Shaping a minibinder against FlbT

We start with a 73-residue minibinder whose three helices and neighbouring loops lie against a largely helical surface of FlbT, a probable flagellum biosynthesis repressor. Every structure and outcome here is a computed prediction, and none comes from an assay.

Target sequence: MKSTLRISLKSGEKIFINGAVLRVDRKVALEFLNDVTFLLENHVLQPDQATTPLRQLYFIAQMILINPEGREQSTNMFRKSVSMLLNCFQHDEILAELKRIDGLVASGKAFEALKAIRGLYTIEEKILSNQEMTPATIEQIRKEIAPWR

Starting design: MPYFRIDAEEYLEAIEEALEEFREEYPDLFSNLFDGDPRKVMEAYLRFFDRINEEFFPEAAEAERRLRRSREE

Predicted starting complex, target first:
């Protein structure tokens, strides 16, 4: 028996599937009968939320999924971004995970890369808050690390 | 010694300035990706991201420029 992936969408909720943006006009359940990549509305990082290095990386990686016509450009931008972040972080876990994330994208697993990047947000927040920062900058960062509420 | 090599305050401020310019130049794209053209969003974002790259990672940007020039040999 092969399990299938099922998702539920609420009325008005949107989803990206293979370059198409769909919106449902009522609650629906979708069952994917084979492997497909998609991005749910609640997993999309909006441009105004891309306010830290790793959130910038998340935004670029999601463009690989959202815009298949521009995949080459988005992938090039992603790899450039990873290279730069490998030169600015000095935290072993982040460095190891960035290399793994780069491999995920290179093998066509951009959704897995998004999840991995999101998993680093708490570590990033701690690293950035270790800098001597103004109270305003610290408050800005804390507001932006809670996007899942 | 910080775990982030460059000044985090300066970097975060540069990101915020770039996002404000993005919002001003492309107000219809800024707050809801589902309402915009993903192609336009990517092109606009690349432009602002490249500006941050030139400011904070000049070694990487210079290396890329040298590679482009070597293609003309």
């Amino acid at each position: 028996m092969k399990s299938t992936l099922r998702i539920s969408l609420k009325s008005g909720e949107k989803i990206f599937i293979n370059g198409a943006v769909l919106r449902v006009d009522r609650k629906v359940a979708l069952e994917f009968l084979n492997d497909v990549t998609f991005l749910l509305e609640n997993h999309v990082l909006q441009p105004d939320q891309a306010t830290t290095p790793l959130r910038q990386l998340y935004f670029i990686a999601q463009m690989i999924l959202i815009n298949p016509e521009g995949r080459e450009q988005s992938t090039n931008m992603f790899r450039k971004s990873v290279s730069m972040l490998l030169n600015c972080f000095q935290h072993d876990e982040i460095l190891a995970e960035l290399k793994r994330i780069d491999g995920l994208v290179a093998s066509g697993k951009a959704f897995e890369a998004l999840k991995a990047i999101r998993g680093l947000y708490t570590i990033e927040e701690k690293i950035l808050s270790n800098q001597e920062m103004t109270p305003a900058t610290i408050e800005q960062i804390r507001k932006e690390i809670a996007p899942w509420r | 010694m910080p775990y982030f090599r460059i000044d985090a305050e300066e970097y975060l401020e540069a990101i915020e300035e770039a996002l404000e310019e993005f919002r001003e130049e492309y107000p219809d794209l800024f707050s809801n990706l589902f309402d915009g053209d993903p192609r336009k969003v990517m092109e606009a974002y690349l432009r602002f991201f490249d500006r941050i790259n030139e400011e904070f990672f000049p070694e990487a940007a210079e290396a890329e420029r040298r590679l482009r020039r070597s293609r003309e040999e």

The binder's opening loop pairs its backbone with target Cys88 and Gln90, and its first helix runs past target Thr51, Thr52 and Pro53. The next loop sets binder Phe34 against the target's strands. The second helix crosses target Phe59, Met63, Met77 and Met84, and the third forms a salt bridge with target Lys80. Each round mutates the binder's parent sequence, meaning the best design so far, and is judged against it.

In round 1, the M1S change seems to help predicted binding. Methionine at the tip of the opening loop only grazes target Gln90. Serine lies against target Ile127 and Asn130 and hydrogen bonds to the backbone of that isoleucine, so a small polar residue may help secure the chain end. M1S enters the parent sequence.

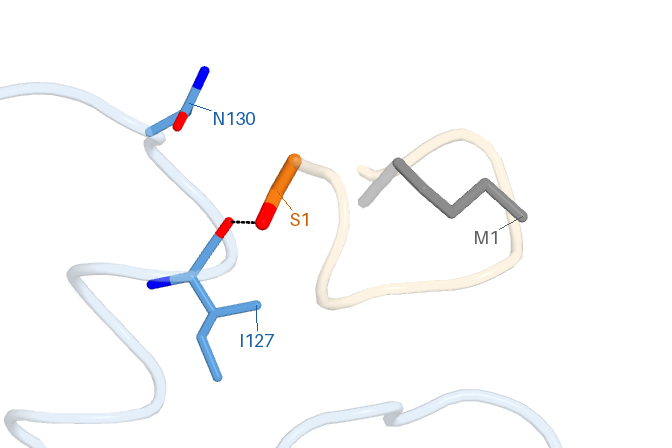
M1S near target Ile127 and Asn130, with the old binder laid onto the new pose, the old side chain gray, the new one orange and target residues blue. Each close-up shows one of several predicted models, with close polar atoms joined by dashes; only those that persist from model to model count as bonds in the text.

Round 2 combines S1I and F30H, and predicted affinity goes down. Binder Ile1 finds no steady contact, giving up serine's hydrogen bond. In the loop after the first helix, binder Phe30 rests on target Pro47 and Asp48, whereas histidine only brushes the aspartate. Either loss could be responsible, and neither mutation is kept.

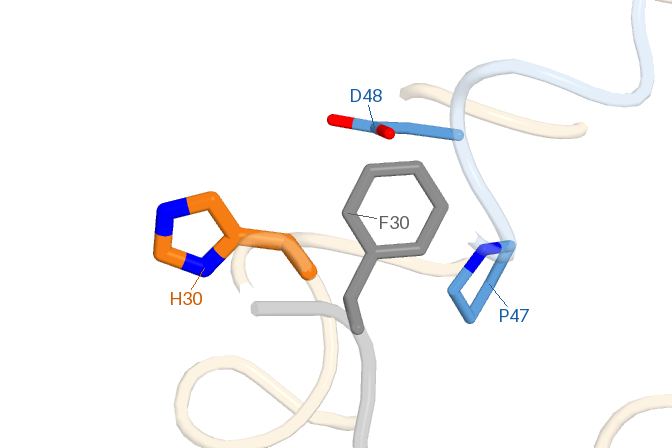
F30H beside target Pro47 and Asp48.

In round 3, F49L with F57M is predicted to weaken binding. On the second helix, binder Phe49 reaches target Ile60, Met77, Lys80, Ser81 and Met84, of which the smaller leucine retains only Ile60 and Met77. In the following loop, binder Met57 keeps phenylalanine's contacts with target Met84 and Cys88. Leucine's reduced coverage is a plausible cause, though the pair cannot be separated. The parent sequence stands.

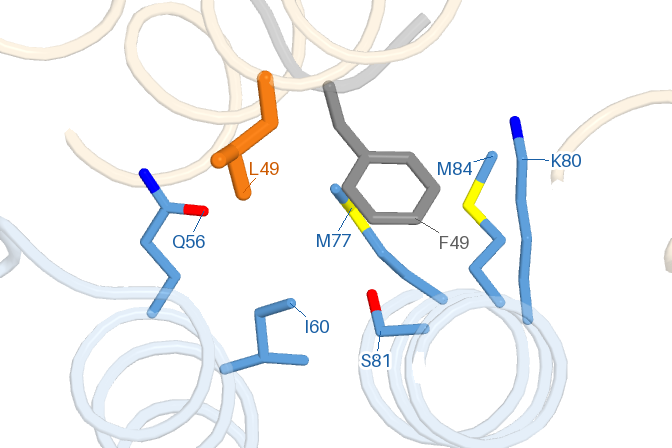
F49L among target Ile60, Met77, Lys80, Ser81 and Met84.

Round 4 makes Y3K, which the prediction marks as probably a worse binder. Both residues at this opening-loop position form a backbone hydrogen bond with target Gln90 and touch target His91 and Ile127, so the contacts explain little. A flexible, charged chain may cover that surface less well than a flat ring. Tyrosine stays.

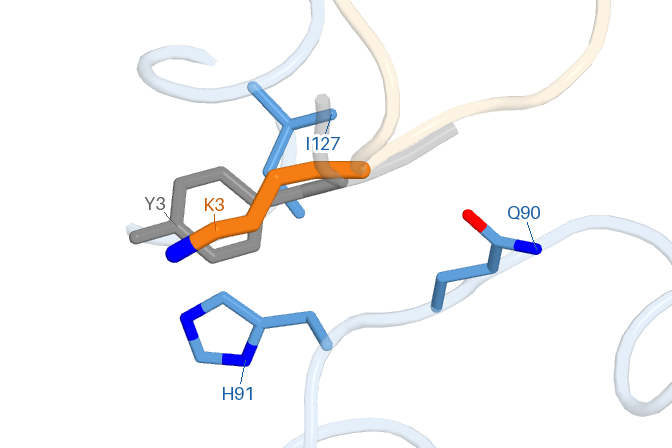
Y3K with target Gln90, His91 and Ile127.

In round 5, the F48V and F49Q changes on the second helix seem to help predicted binding. Valine largely withdraws from target Gln56, while glutamine trades phenylalanine's broad packing for a hydrogen bond to that same residue. Elsewhere, binder Phe30 and Asn32 gain backbone hydrogen bonds to target Asp48 and Gln46, although salt bridges to target Glu69 and Lys80 are lost. Removing bulk may let the binder settle differently, but neither mutation can be credited alone. Both carry forward.

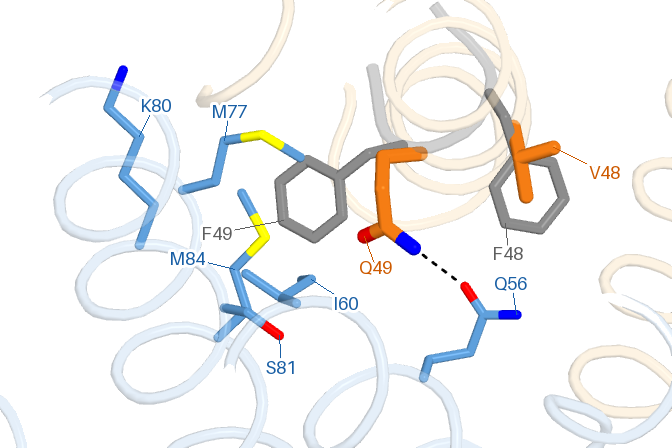
F49Q and F48V near target Gln56, Ile60, Met77 and Met84.

Round 6 pairs Y11M with F57M, and predicted affinity is about level. On the first helix, binder Met11 touches target Pro53 as tyrosine does. Binder Met57 keeps target Met84 and exchanges target Cys88 for Asn87. Methionine apparently supplies enough nonpolar surface to stand in for these rings. Without a gain, the parent sequence is retained.

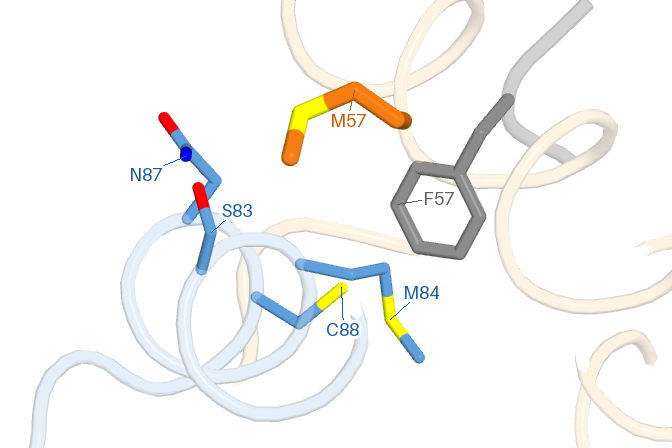
F57M beside target Met84, Asn87 and Cys88.

In round 7, I15N is predicted to weaken binding greatly. The isoleucine on the first helix nestles among target Thr51, Thr52, Pro53 and Gln56. Asparagine keeps only a hydrogen bond to that glutamine, and binder Ser1 and Asn32 lose hydrogen bonds of their own. A polar amide is costly to bury, and its new bond probably cannot repay the lost hydrophobic fit. The mutation is dropped.

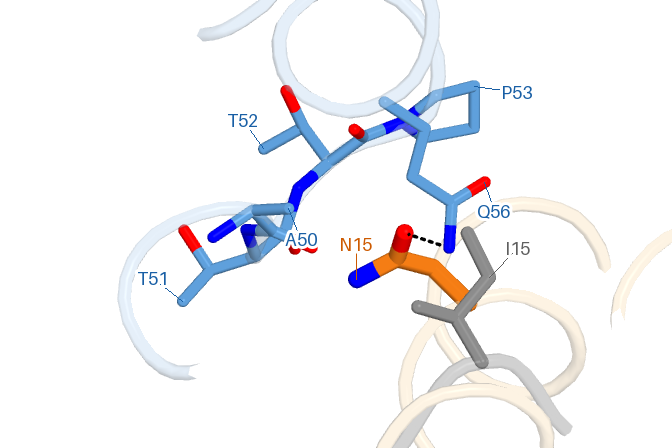
I15N among target Thr51, Thr52, Pro53 and Gln56.

Round 8 tries Y3F, probably a neutral change by prediction. Phenylalanine preserves the backbone bond to target Gln90 and the contacts with target His91 and Ile127. Read alongside Y3K, this suggests that the ring matters and its hydroxyl is dispensable. The parent sequence keeps tyrosine.

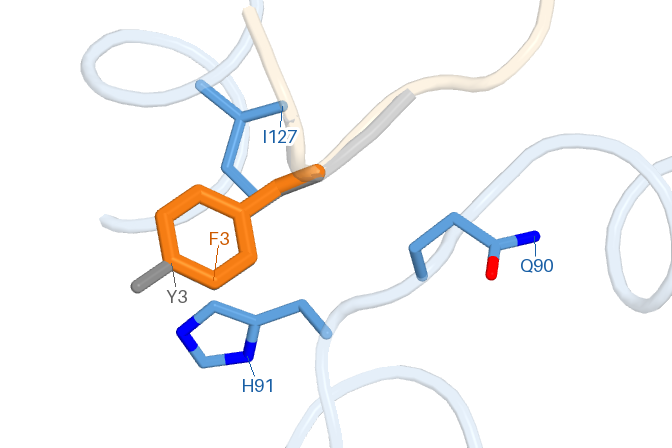
Y3F with target Gln90, His91 and Ile127.

In round 9, the E64D change seems to do little to predicted binding. Aspartate is one methylene shorter than glutamate, yet it still reaches from the third helix to form the salt bridge with target Lys80, perhaps because lysine is flexible enough to adjust. Glutamate remains.

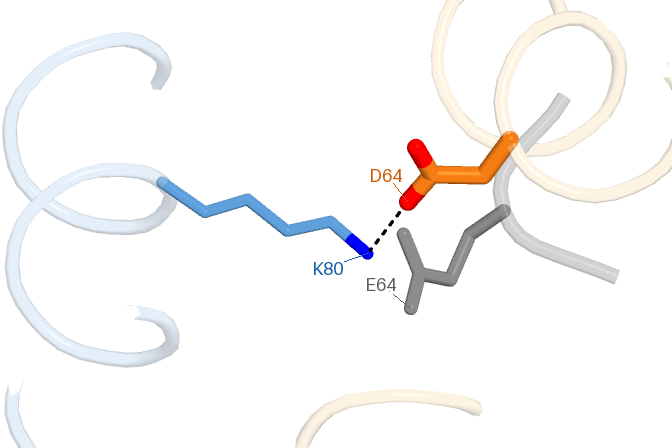
E64D with target Lys80.

Round 10 introduces Y45L, and predicted affinity goes up. Tyrosine on the second helix hydrogen bonds to target Gln56 and lies against target Phe59 and Ile60. Leucine gives up the hydrogen bonding, keeps those hydrophobic neighbours and adds target Met77. A compact nonpolar side chain appears to suit this greasy patch better, a reminder that hydrogen bonds need not be worth preserving. Y45L joins the parent sequence.

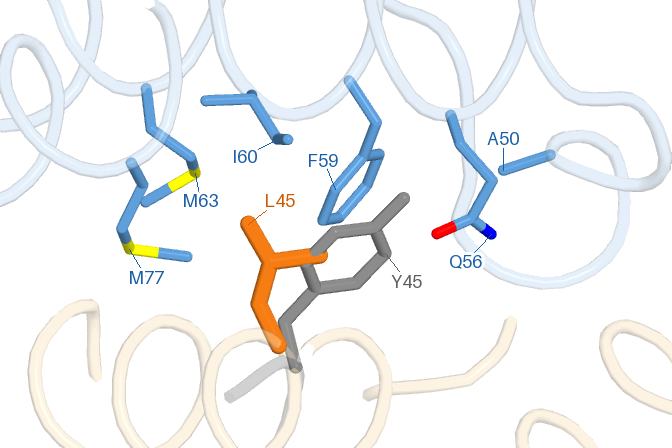
Y45L among target Gln56, Phe59, Ile60 and Met77.

In round 11, I6F with N53L is predicted to strengthen binding. Binder position 6, in the opening loop, touches target Cys88 before and after, and binder position 53, on the second helix, likewise stays on target Met84. Leucine is a more natural partner for methionine than a polar amide is, while binder Tyr3 and Tyr11 gain contacts with target Gln90 and Cys88. Either site could supply the benefit, and both mutations are kept.

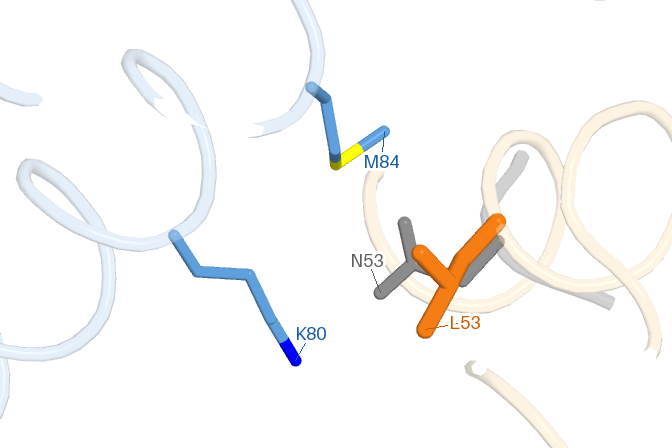
N53L beside target Lys80 and Met84.

Round 12 makes S31Y, which is modelled as probably neutral. Serine in the loop after the first helix only skims target Gln46, Pro47 and Asp48. Tyrosine leans on the aspartate, but binder Asn32 loses its backbone hydrogen bond to target Gln46. The gain and loss may cancel, and serine stays.

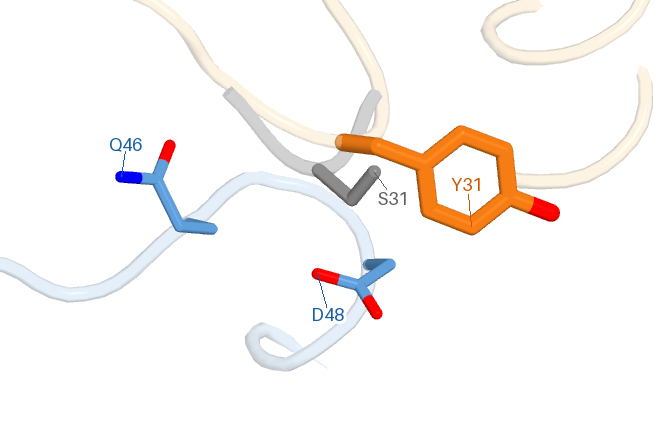
S31Y near target Gln46 and Asp48.

In round 13, the E16R change seems to make no real difference to predicted binding. Glutamate on the first helix touches target Thr51, while arginine has no lasting partner. Since even a charge reversal is tolerated, that contact probably contributes little. The parent sequence is unchanged.

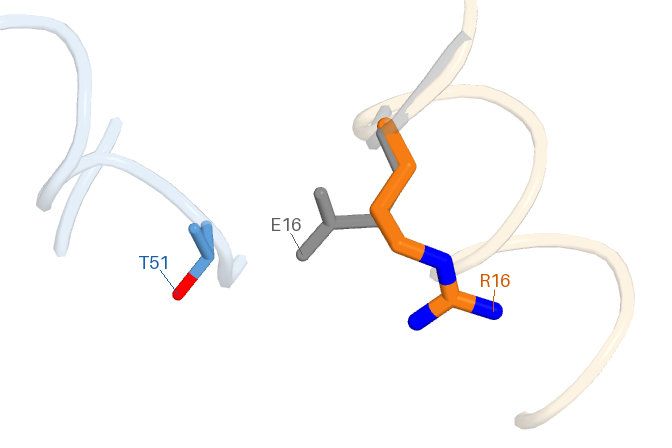
E16R near target Thr51.

Round 14 combines R5L and V48M, and predicted affinity stays roughly flat. Binder position 5 hydrogen bonds to target Cys88 through its backbone, which leucine can do just as arginine does. Binder Met48, like valine, scarcely reaches target Gln56. Neither swap much alters the local contacts, and neither is adopted.

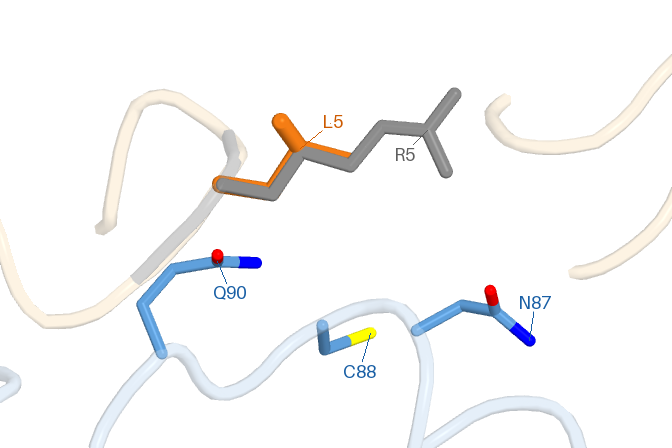
R5L with target Asn87, Cys88 and Gln90.

In round 15, L53I is predicted to leave binding essentially unchanged. Isoleucine keeps leucine's contact with target Met84 and also touches target Lys80, while binder Asp50 loses its salt bridge to that lysine. Either aliphatic shape appears acceptable here, and leucine remains.

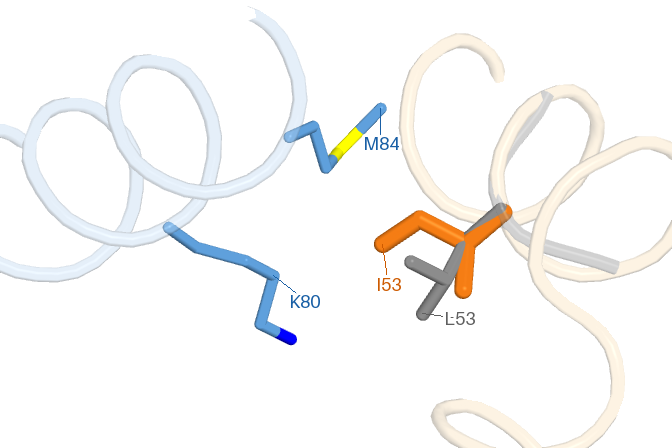
L53I beside target Lys80 and Met84.

Round 16 pairs F30M with Q49L, giving what is probably a worse binder by prediction. Binder Met30 preserves phenylalanine's contacts with target Pro47 and Asp48. In the current parent sequence, binder Gln49 hydrogen bonds to the backbone of target Met77 and touches target Lys80; leucine replaces these with nonpolar contacts to target Ile60 and Met77. The lost hydrogen bond may matter, but so may the lost ring. Both mutations are discarded.

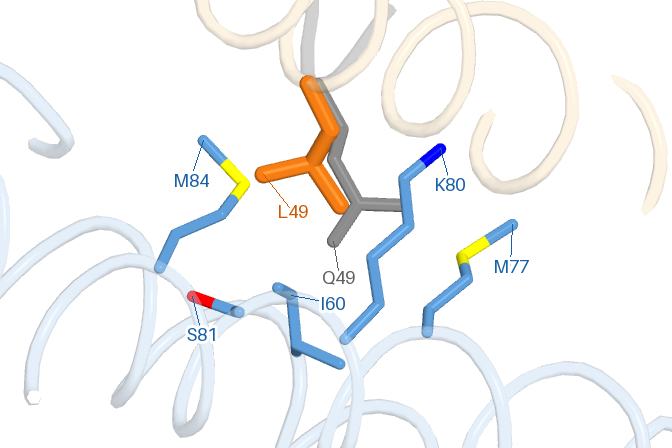
Q49L among target Ile60, Met77, Lys80, Ser81 and Met84.

In round 17, the F4Y change seems to hurt predicted binding. Phenylalanine in the opening loop sits among target Pro53, Cys88, Phe89 and Leu128. Tyrosine loses the proline and meets target Ile127, from which binder Ser1 comes away. The added hydroxyl probably fits poorly in this nonpolar pocket and displaces the loop. Phenylalanine stays.

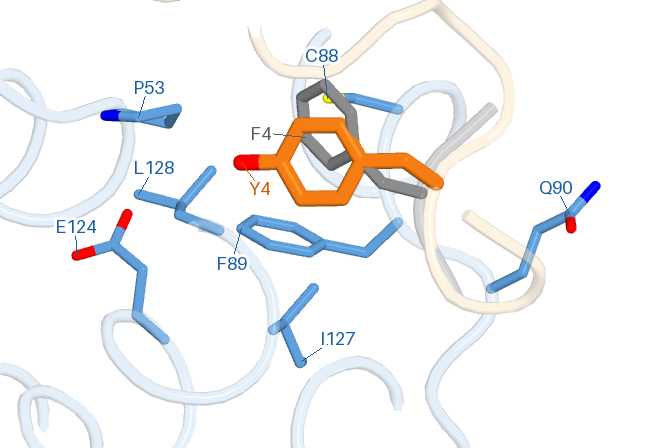
F4Y among target Pro53, Cys88, Phe89, Ile127 and Leu128.

Round 18 tries S31R, and predicted affinity is about level. Arginine, like serine, only grazes target Gln46. Binder Phe30 and Asn32 lose backbone hydrogen bonds, but the latter finds another bond to target Gln46 and binder Leu33 gains target Pro47. The loop seems to rearrange without net benefit, so the parent sequence stands.

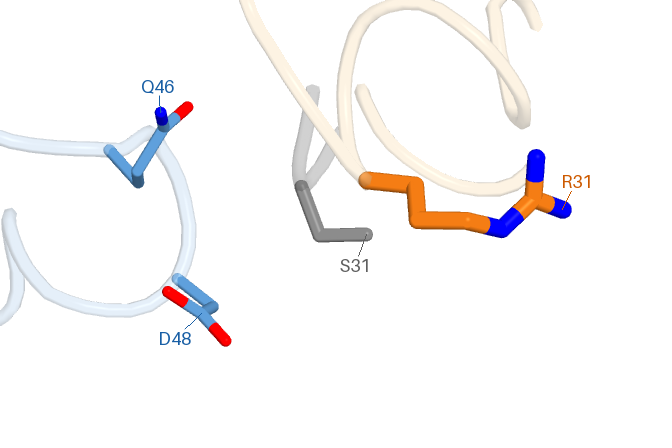
S31R near target Gln46 and Asp48.

The best design overall is the one from round 11, carrying M1S, I6F, Y45L, F48V, F49Q and N53L. It is predicted to bind far better than the start, and its interface is modelled with confidence.

Final design: SPYFRFDAEEYLEAIEEALEEFREEYPDLFSNLFDGDPRKVMEALLRVQDRILEEFFPEAAEAERRLRRSREE

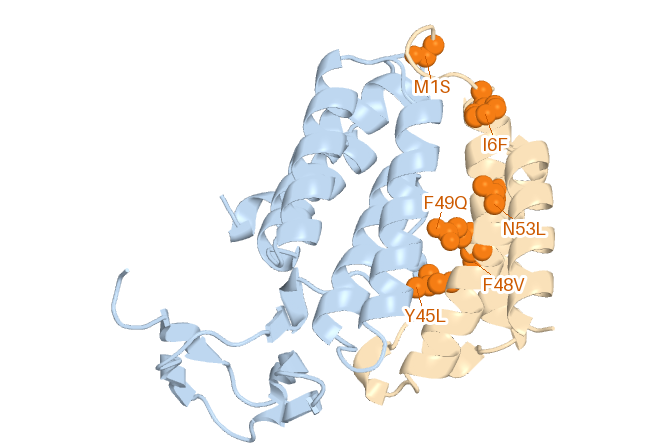
The final complex, with the target pale blue, the binder pale orange and side chains that differ from the start as orange spheres.

What, then, does FlbT want from a binder? The predictions favor close hydrophobic fits around target Pro53, supplied by binder Ile15 and by an unhydroxylated ring at binder Phe4. In the binder's opening loop they also favor a small hydrogen-bonding residue at position 1 and an aromatic ring at position 3, with the backbone paired to target Cys88 and Gln90.

Along the binder's second helix, they favor leucine over tyrosine at position 45, facing target Phe59. Binder Val48 with Gln49 is favored as a pair, as is binder Phe6 with an aliphatic residue at position 53 against target Met84. Binder Phe34 and Met42 make broad contacts but are untested, while binder positions 16 and 31 tolerate quite different side chains and position 64 accepts either acid.

The predictions argue most strongly against a polar residue such as asparagine at binder position 15, and also against lysine at 3 and tyrosine at 4. Leucine at 49 and replacing the phenylalanine at 30 deserve caution too, although each appears only alongside another mutation.